# Mutating a nanobody against a DUF4911 domain-containing protein

The target was a DUF4911 domain-containing protein, or possibly one domain of it. The site lay mainly on its strands, with a neighbouring helix contributing charged side chains.

Target sequence: MKSYEYIISTDKYNIDFINKVVEAYEGLAIIRTLDRKEGLIKLLTNTYFIDDINLLIDKFRKNGIDMKILEERVWKGEL

Starting nanobody: QVQLVESGGGMVQPGGSLRLSCAASGFTFRRSAMSWVRRAPGKGPEWVSTIYAYDGQTDYADSVKGRFTISRDNAKNTLYLQMNSLKPEDTALYYCAKLSFDGATKQYYWGQGTQVTVSS

Computed backbone of the complex, before any changes:
Amino acid sequence: MKSYEYIISTDKYNIDFINKVVEAYEGLAIIRTLDRKEGLIKLLTNTYFIDDINLLIDKFRKNGIDMKILEERVWKGEL
Amino acid sequence: QVQLVESGGGMVQPGGSLRLSCAASGFTFRRSAMSWVRRAPGKGPEWVSTIYAYDGQTDYADSVKGRFTISRDNAKNTLYLQMNSLKPEDTALYYCAKLSFDGATKQYYWGQGTQVTVSS
Repeated sequence: MKSYEYIISTDKYNIDFINKVVEAYEGLAIIRTLDRKEGLIKLLTNTYFIDDINLLIDKFRKNGIDMKILEERVWKGEL
Repeated sequence: QVQLVESGGGMVQPGGSLRLSCAASGFTFRRSAMSWVRRAPGKGPEWVSTIYAYDGQTDYADSVKGRFTISRDNAKNTLYLQMNSLKPEDTALYYCAKLSFDGATKQYYWGQGTQVTVSS
């Protein structure tokens, strides 16, 4: 089981809401804002939760929150 | 080592069609967003289209919406651009592009490009 990350572009005005929703699932993932003005965030999780994260992303999209995955990979160790 | 090799360019009359391909290697193709960027004579680079990782969402520049279609074949590590209803202003060197992140730092990769020329 390894750490896994998603680099995501979203509407900057939704970043705080996304953070709050992800925080409600304690132990699922950590959100870091990489560039607030560009709407760029990192979601850090582990390989065990990839399916759960993909479902969560799908739920965000169904609720009108744009989530564009720029890159996903095993975490390189930068937090 | 990221390698991107574009192909499929050529000369075509206005209203014609071309399909560009980009062979990708040196990274996990399906896990990266991929883009087309073009450079017309005497102009700087212009973003054309992006296809995103996971579910294949797409975005287009206004100048090409409805005429161009970006797609990918993750099994073949290949990116495509179907260009229809071509106009003289679409004449450019077309690049396949990959954006990577090291923290917040962006790194761009692109190939040598493939020339598209639209003229009567």

Numbering runs sequentially along each chain, without an antibody scheme. All structures were predicted, and all outcomes came from scoring their interfaces rather than from measurement.

In the starting model, binder R31 and A33 in CDR1 and A53 in CDR2 formed backbone-to-backbone hydrogen bonds with target E72, L70 and I69, respectively. Binder F101 in CDR3 lay against target I7, L40 and L70. Salt bridges joined binder D55, D59 and K98 to target R61, K68 and E71. This design was the first running best, and every mutation was made in the binder.

1. The first mutant combined S to L at position 32, Y to E at 54 and Q to E at 57. S32 had grazed target L70 and E71, Y54 had contacted target N54, D58 and I69, and Q57 had hydrogen-bonded to the target M67 backbone. The mutant was far inferior by the score and could not be placed reliably. Added acids near target D58 may have been repelled.

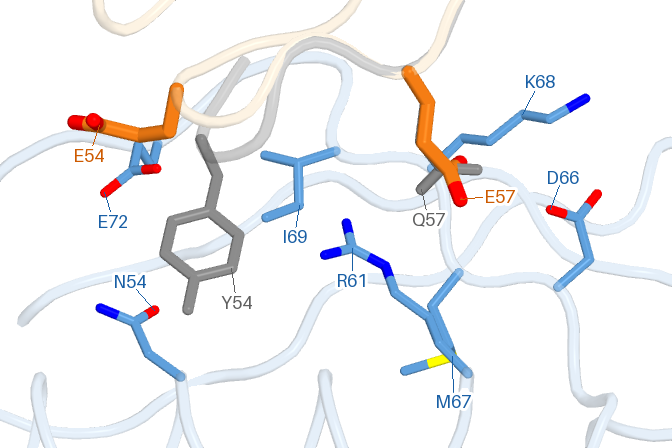
Y to E at 54 and Q to E at 57 near target N54, M67 and I69, with old side chains gray, new ones orange and target residues blue. Here and below, any dashes link polar atoms that lie close in one sampled model; the text goes by what most predictions agree on, which may be fewer bonds.

2. Y to F at position 52 removed the hydroxyl from a ring resting on target K68 and L70. The score was about the same, and tyrosine stayed. Phenylalanine kept both contacts and added target I69, suggesting that the hydroxyl contributed little.

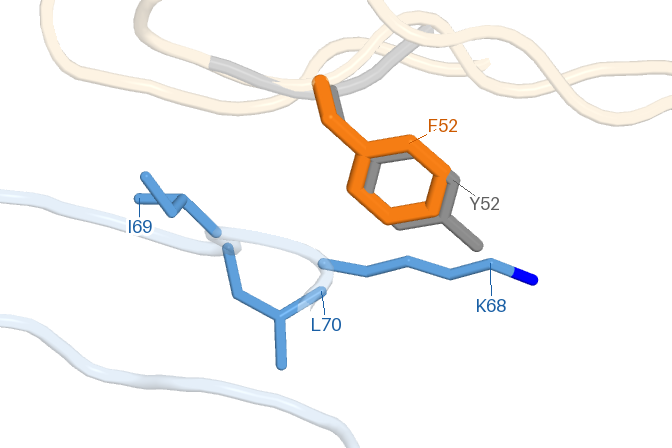
Y to F at 52, with target K68, I69 and L70.

3. R to F at position 31 replaced an arginine that hydrogen-bonded to target Y4 and lay against target E72. This mutant was expected to be a stronger binder and became the running best. F31 preserved the backbone bond and packing with target E72 and also reached target V74. Covering that nonpolar side chain probably outweighed the lost hydrogen bond.

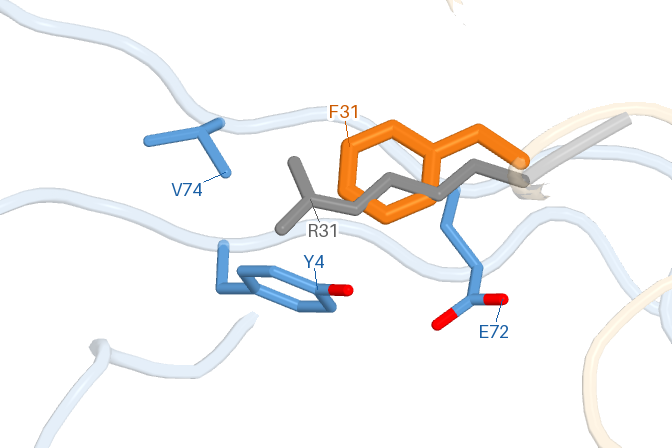
R to F at 31, with target Y4, E72 and V74.

4. Next came F to K at position 31, S to Y at 32 and Q to R at 57. F31 had covered target E72 and V74, while S32 brushed target L70 and Q57 lay loosely near target R61 and K68. A much weaker binder was predicted, with no dependable pose. Lost ring packing, crowding or repulsion between positive charges could each have contributed.

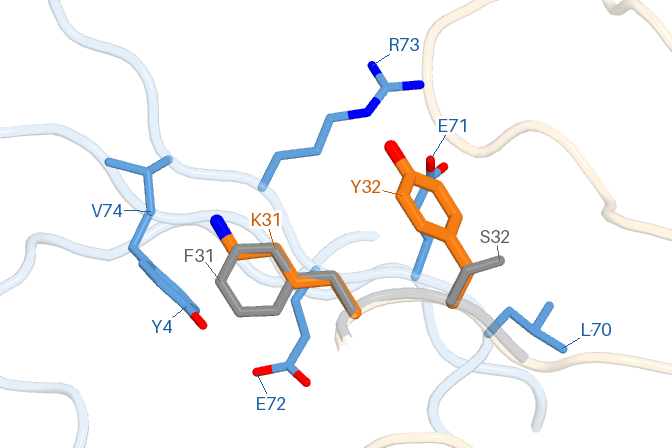
F to K at 31 and S to Y at 32, with target L70, E72 and V74.

5. F to I at position 31 exchanged the ring on target E72 and V74 for a branched aliphatic group. By the score it was far inferior, and its placement was uncertain. Hydrophobicity alone was apparently insufficient; branching next to the backbone may have disturbed the pairing with target E72.

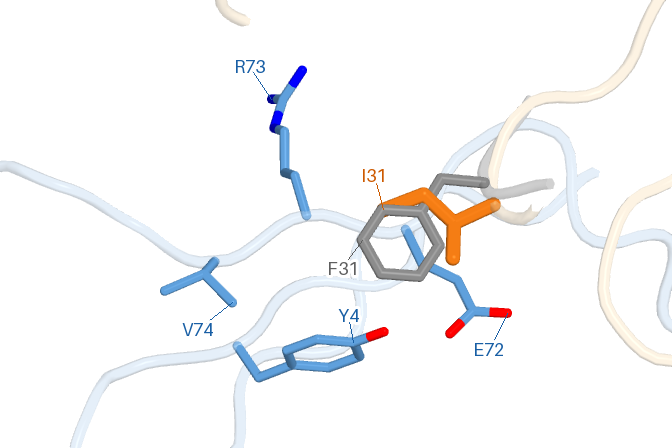
F to I at 31, with target Y4, E72 and V74.

6. K to P at position 106 altered a CDR3 residue that only skimmed target E38 and L40. The mutant was expected to be a weaker binder. Proline made no lasting contact, although binder F101 gained packing on target E71. The contacts offered little explanation, but proline may have constrained the loop unfavorably.

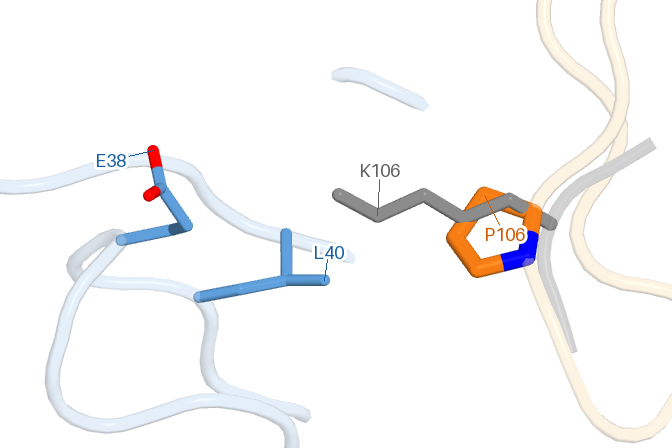
K to P at 106, with target E38 and L40.

7. Q to L at position 57 replaced a side chain in faint contact with target R61, D66, M67 and K68. Predicted binding was essentially unchanged, so glutamine remained. Leucine settled against target R61, apparently to little advantage.

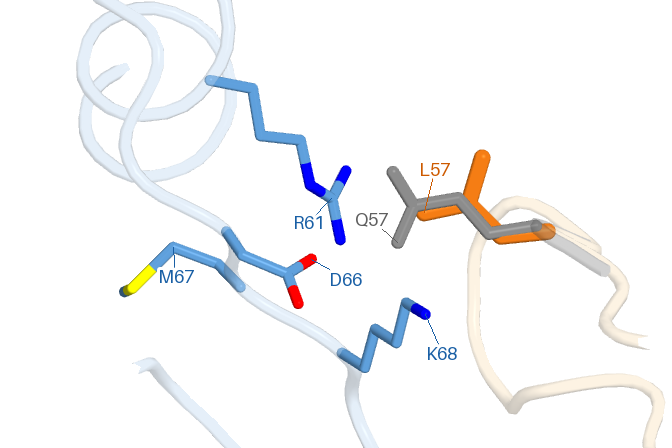
Q to L at 57, with target R61, D66, M67 and K68.

8. This mutant carried D to Y at position 55, F to R at 101 and G to L at 103. D55 had paired with target R61, F101 had covered target I7, L40 and L70, and G103 had grazed target L34. It was far inferior by the score, and no credible pose emerged. Putting a charge on the hydrophobic patch while removing a salt bridge was a plausible cause.

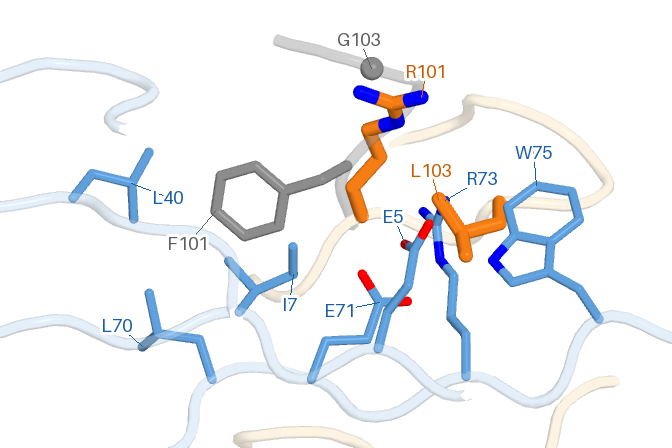
F to R at 101 and G to L at 103, with target I7, L40 and L70.

9. Y to G at position 54 was combined with L to T at 99 and F to Y at 101. Y54 had rested on target N54 and I69, L99 had no consistent partner, and F101 had occupied the hydrophobic patch. The mutant was superior by the score and became the running best. G54 made a backbone hydrogen bond to target E72, and T99 lightly touched target E71. Y101 retained the patch and the backbone hydrogen bonds to target E71 and R73, adding packing on E71. Glycine may have let CDR2 fit more closely, but no mutation could be credited alone.

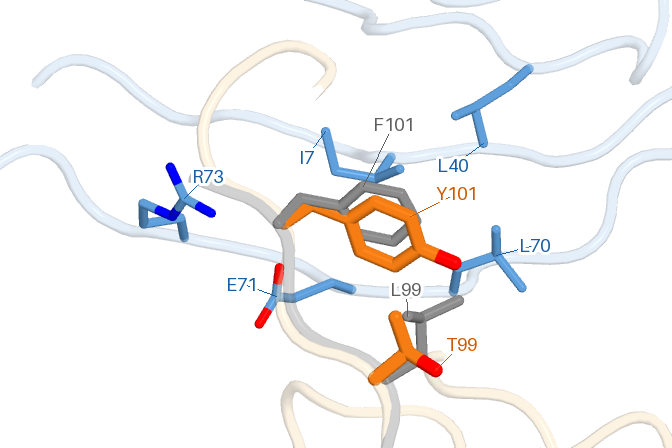
F to Y at 101 and L to T at 99, with target I7, L40, L70 and E71.

10. The next mutations were D to Q at position 59, Y to W at 101 and D to Q at 102. D59 had paired with target K68 and Y101 had covered the patch, while D102 had no regular contact. The mutant was expected to be a much weaker binder. Tryptophan kept tyrosine's contacts and Q102 brushed target R73, but Q59 scarcely reached target K68. The running best's salt bridge between binder K106 and target E38 also vanished, so lost charge pairing was a likely contributor.

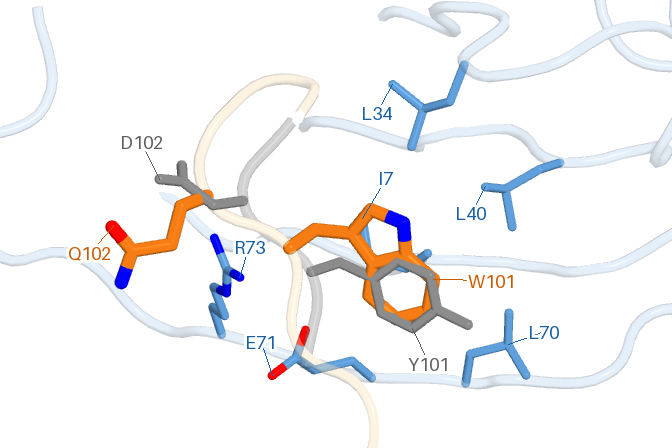
Y to W at 101 and D to Q at 102, with target I7, L40, L70 and R73.

11. F to W at position 31 accompanied D to H at 55 and K to N at 106. F31 now lay against target Y4, E72 and R73, while D55 and K106 formed salt bridges with target R61 and E38. The result was far inferior by the score. W31 contacted target E72, R73 and V74, H55 hydrogen-bonded to target D58, and N106 found no stable partner. These contacts probably failed to compensate for the missing salt bridges.

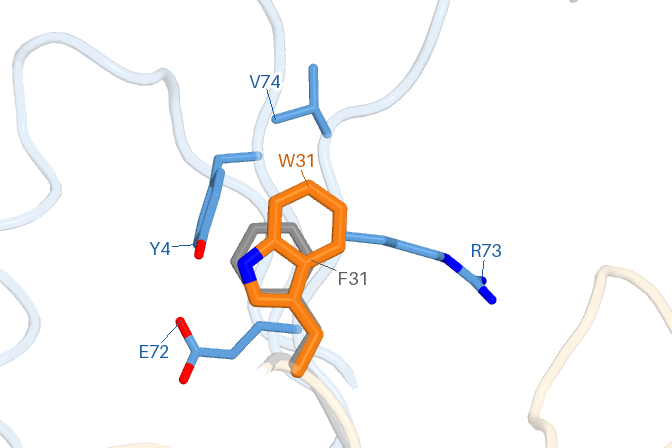
F to W at 31, with target Y4, E72, R73 and V74.

12. Aromatic residues became aliphatic through F to I at position 31, Y to V at 52 and Y to L at 101. Their rings had together covered the target from K68 to R73, along with the hydrophobic patch. A far weaker binder was expected, and its pose was unresolved. Isoleucine at 31 had been very costly alone, so the other mutations could not be judged.

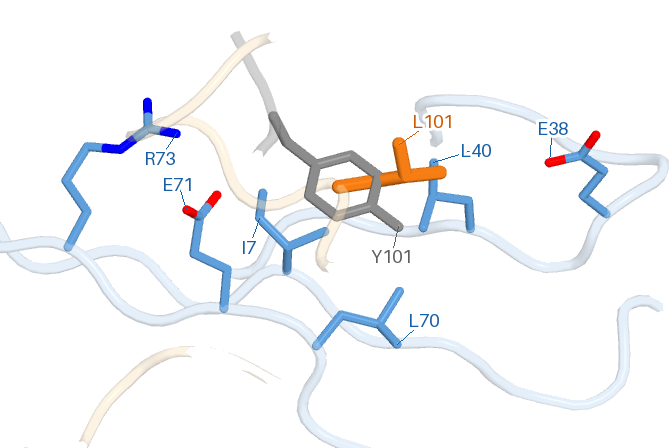
Y to L at 101, with target I7, L40 and L70.

13. This mutant joined A to L at position 53, K to H at 98 and Y to I at 101. A53 had contacted target I69, K98 had paired with target E71, and Y101 had covered the patch. It proved far inferior by the score. L53 added contacts with target E71 and E72, but H98 lost the salt bridge, and I101 lost packing on target L70 and E71 and the bond to R73. Those losses seemed to outweigh the gain.

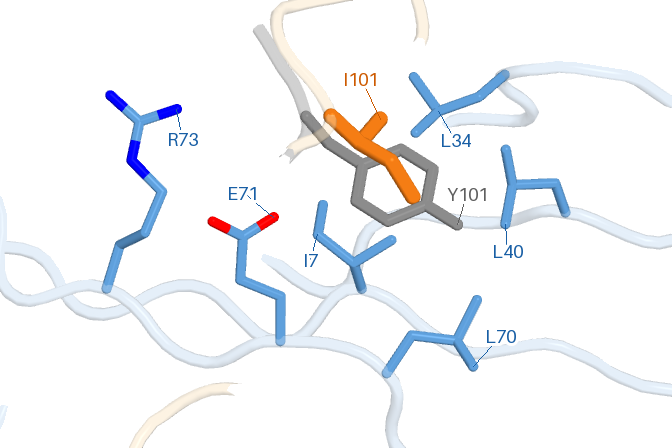
Y to I at 101, with target I7, L40, L70, E71 and R73.

14. S to F at position 32 enlarged a residue just within reach of target L70 and E71. The score hardly moved, and the running best stood. F32 leaned on target E71, while binder Y101 lost its packing there and binder K106 lost its bridge to target E38. The changes may have cancelled out.

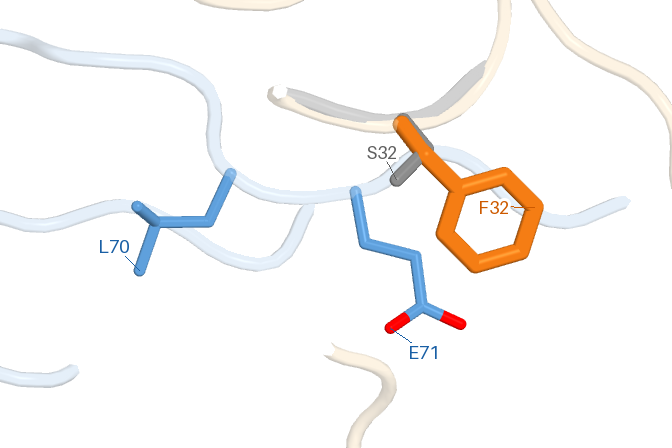
S to F at 32, with target L70 and E71.

15. F to R at position 31 restored the starting residue in place of the ring on target Y4, E72 and R73. The mutant was inferior by the score. Arginine retained only the backbone bond and packing with target E72, supporting the inference that phenylalanine's broader coverage mattered.

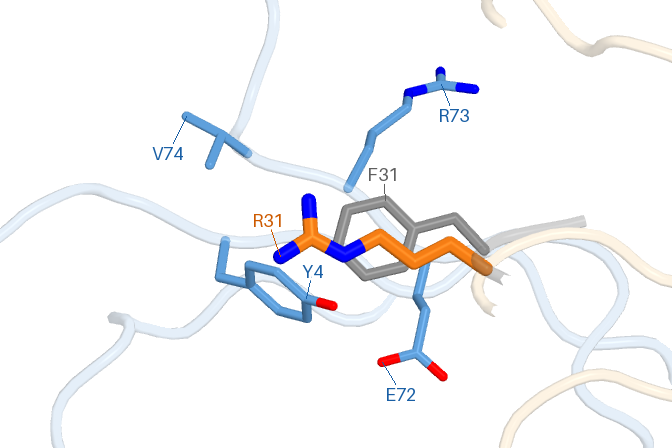
F to R at 31, with target Y4, E72 and R73.

16. S to F at position 32 returned with T to N at 105 and Y to T at 108. S32 had skimmed target L70 and E71, and neither CDR3 residue had held a persistent contact. This mutant was expected to be a stronger binder and became the running best. F32 again met target E71, with the same losses as in mutant 14, and binder F31 left target Y4. N105 and T108 had no steady partners, so the contacts did not explain the gain. Since F32 alone had been neutral, an indirect effect on CDR3 was possible.

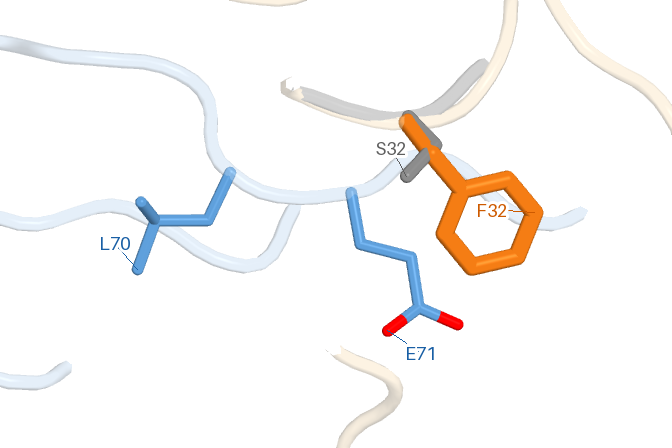
S to F at 32, with target L70 and E71.

17. G to S at position 54 came with S to P at 100 and Y to D at 101. G54 had bonded to target E72, S100 had grazed target E71, and Y101 had covered target I7, L40 and L70. The mutant was far inferior by the score and lacked a trustworthy pose. Aspartate probably suited the nonpolar patch poorly, and the other mutations may have reshaped the loops.

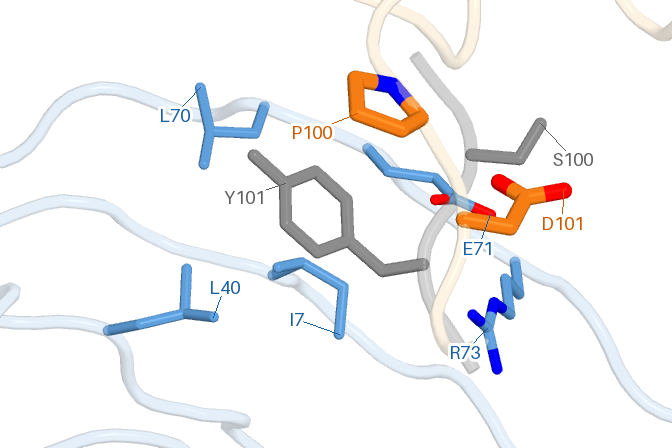
Y to D at 101 and S to P at 100, with target I7, L40, L70 and E71.

18. F to H at position 32 was combined with Y to F at 52 and D to L at 55. F32 had touched target E71, Y52 had lain along target K68 to L70, and D55 had paired with target R61. A much weaker binder was predicted, without a reliable placement. Because F52 had earlier been neutral, suspicion fell on H32 or the removal of the salt bridge.

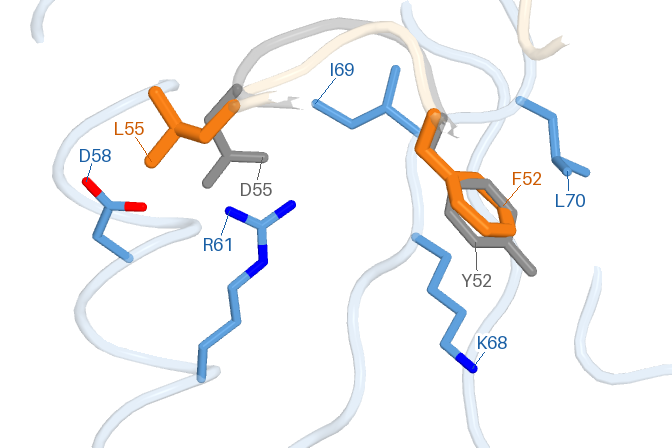
Y to F at 52 and D to L at 55, with target D58, R61, K68 and L70.

Mutant 16 was the best overall and far superior to the start by the score, although its interface was predicted with only moderate confidence. Its new residues were F31, F32, G54, T99, Y101, N105 and T108.

Final nanobody: QVQLVESGGGMVQPGGSLRLSCAASGFTFRFFAMSWVRRAPGKGPEWVSTIYAGDGQTDYADSVKGRFTISRDNAKNTLYLQMNSLKPEDTALYYCAKTSYDGANKQTYWGQGTQVTVSS

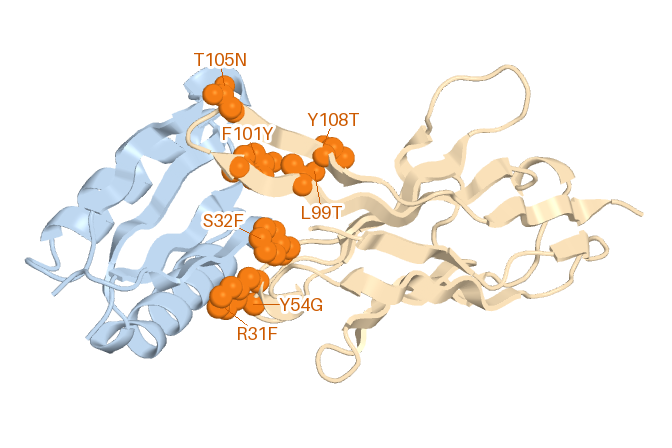
The final complex, with the target pale blue, the binder pale orange and side chains that differ from the start as orange spheres.

The predictions favored a binder that paired its backbone with target I69, L70 and E72 through positions 53, 33 and 31, and surrounded that strand with aromatic rings. Phenylalanine was preferred at binder position 31, and either tyrosine or phenylalanine served at 52 and at 101, the position covering target I7, L40 and L70. The favored designs also kept binder acids at 55 and 59 opposite target R61 and K68. Binder G54 and F32 were favored only as parts of combinations, while position 57 tolerated leucine.

The predictions argued directly against isoleucine or arginine at binder position 31 and proline at 106. Charged or aliphatic residues at 101, and removal of binder D55, D59 or K98, also appeared best avoided, though that evidence came entirely from mutants with several mutations.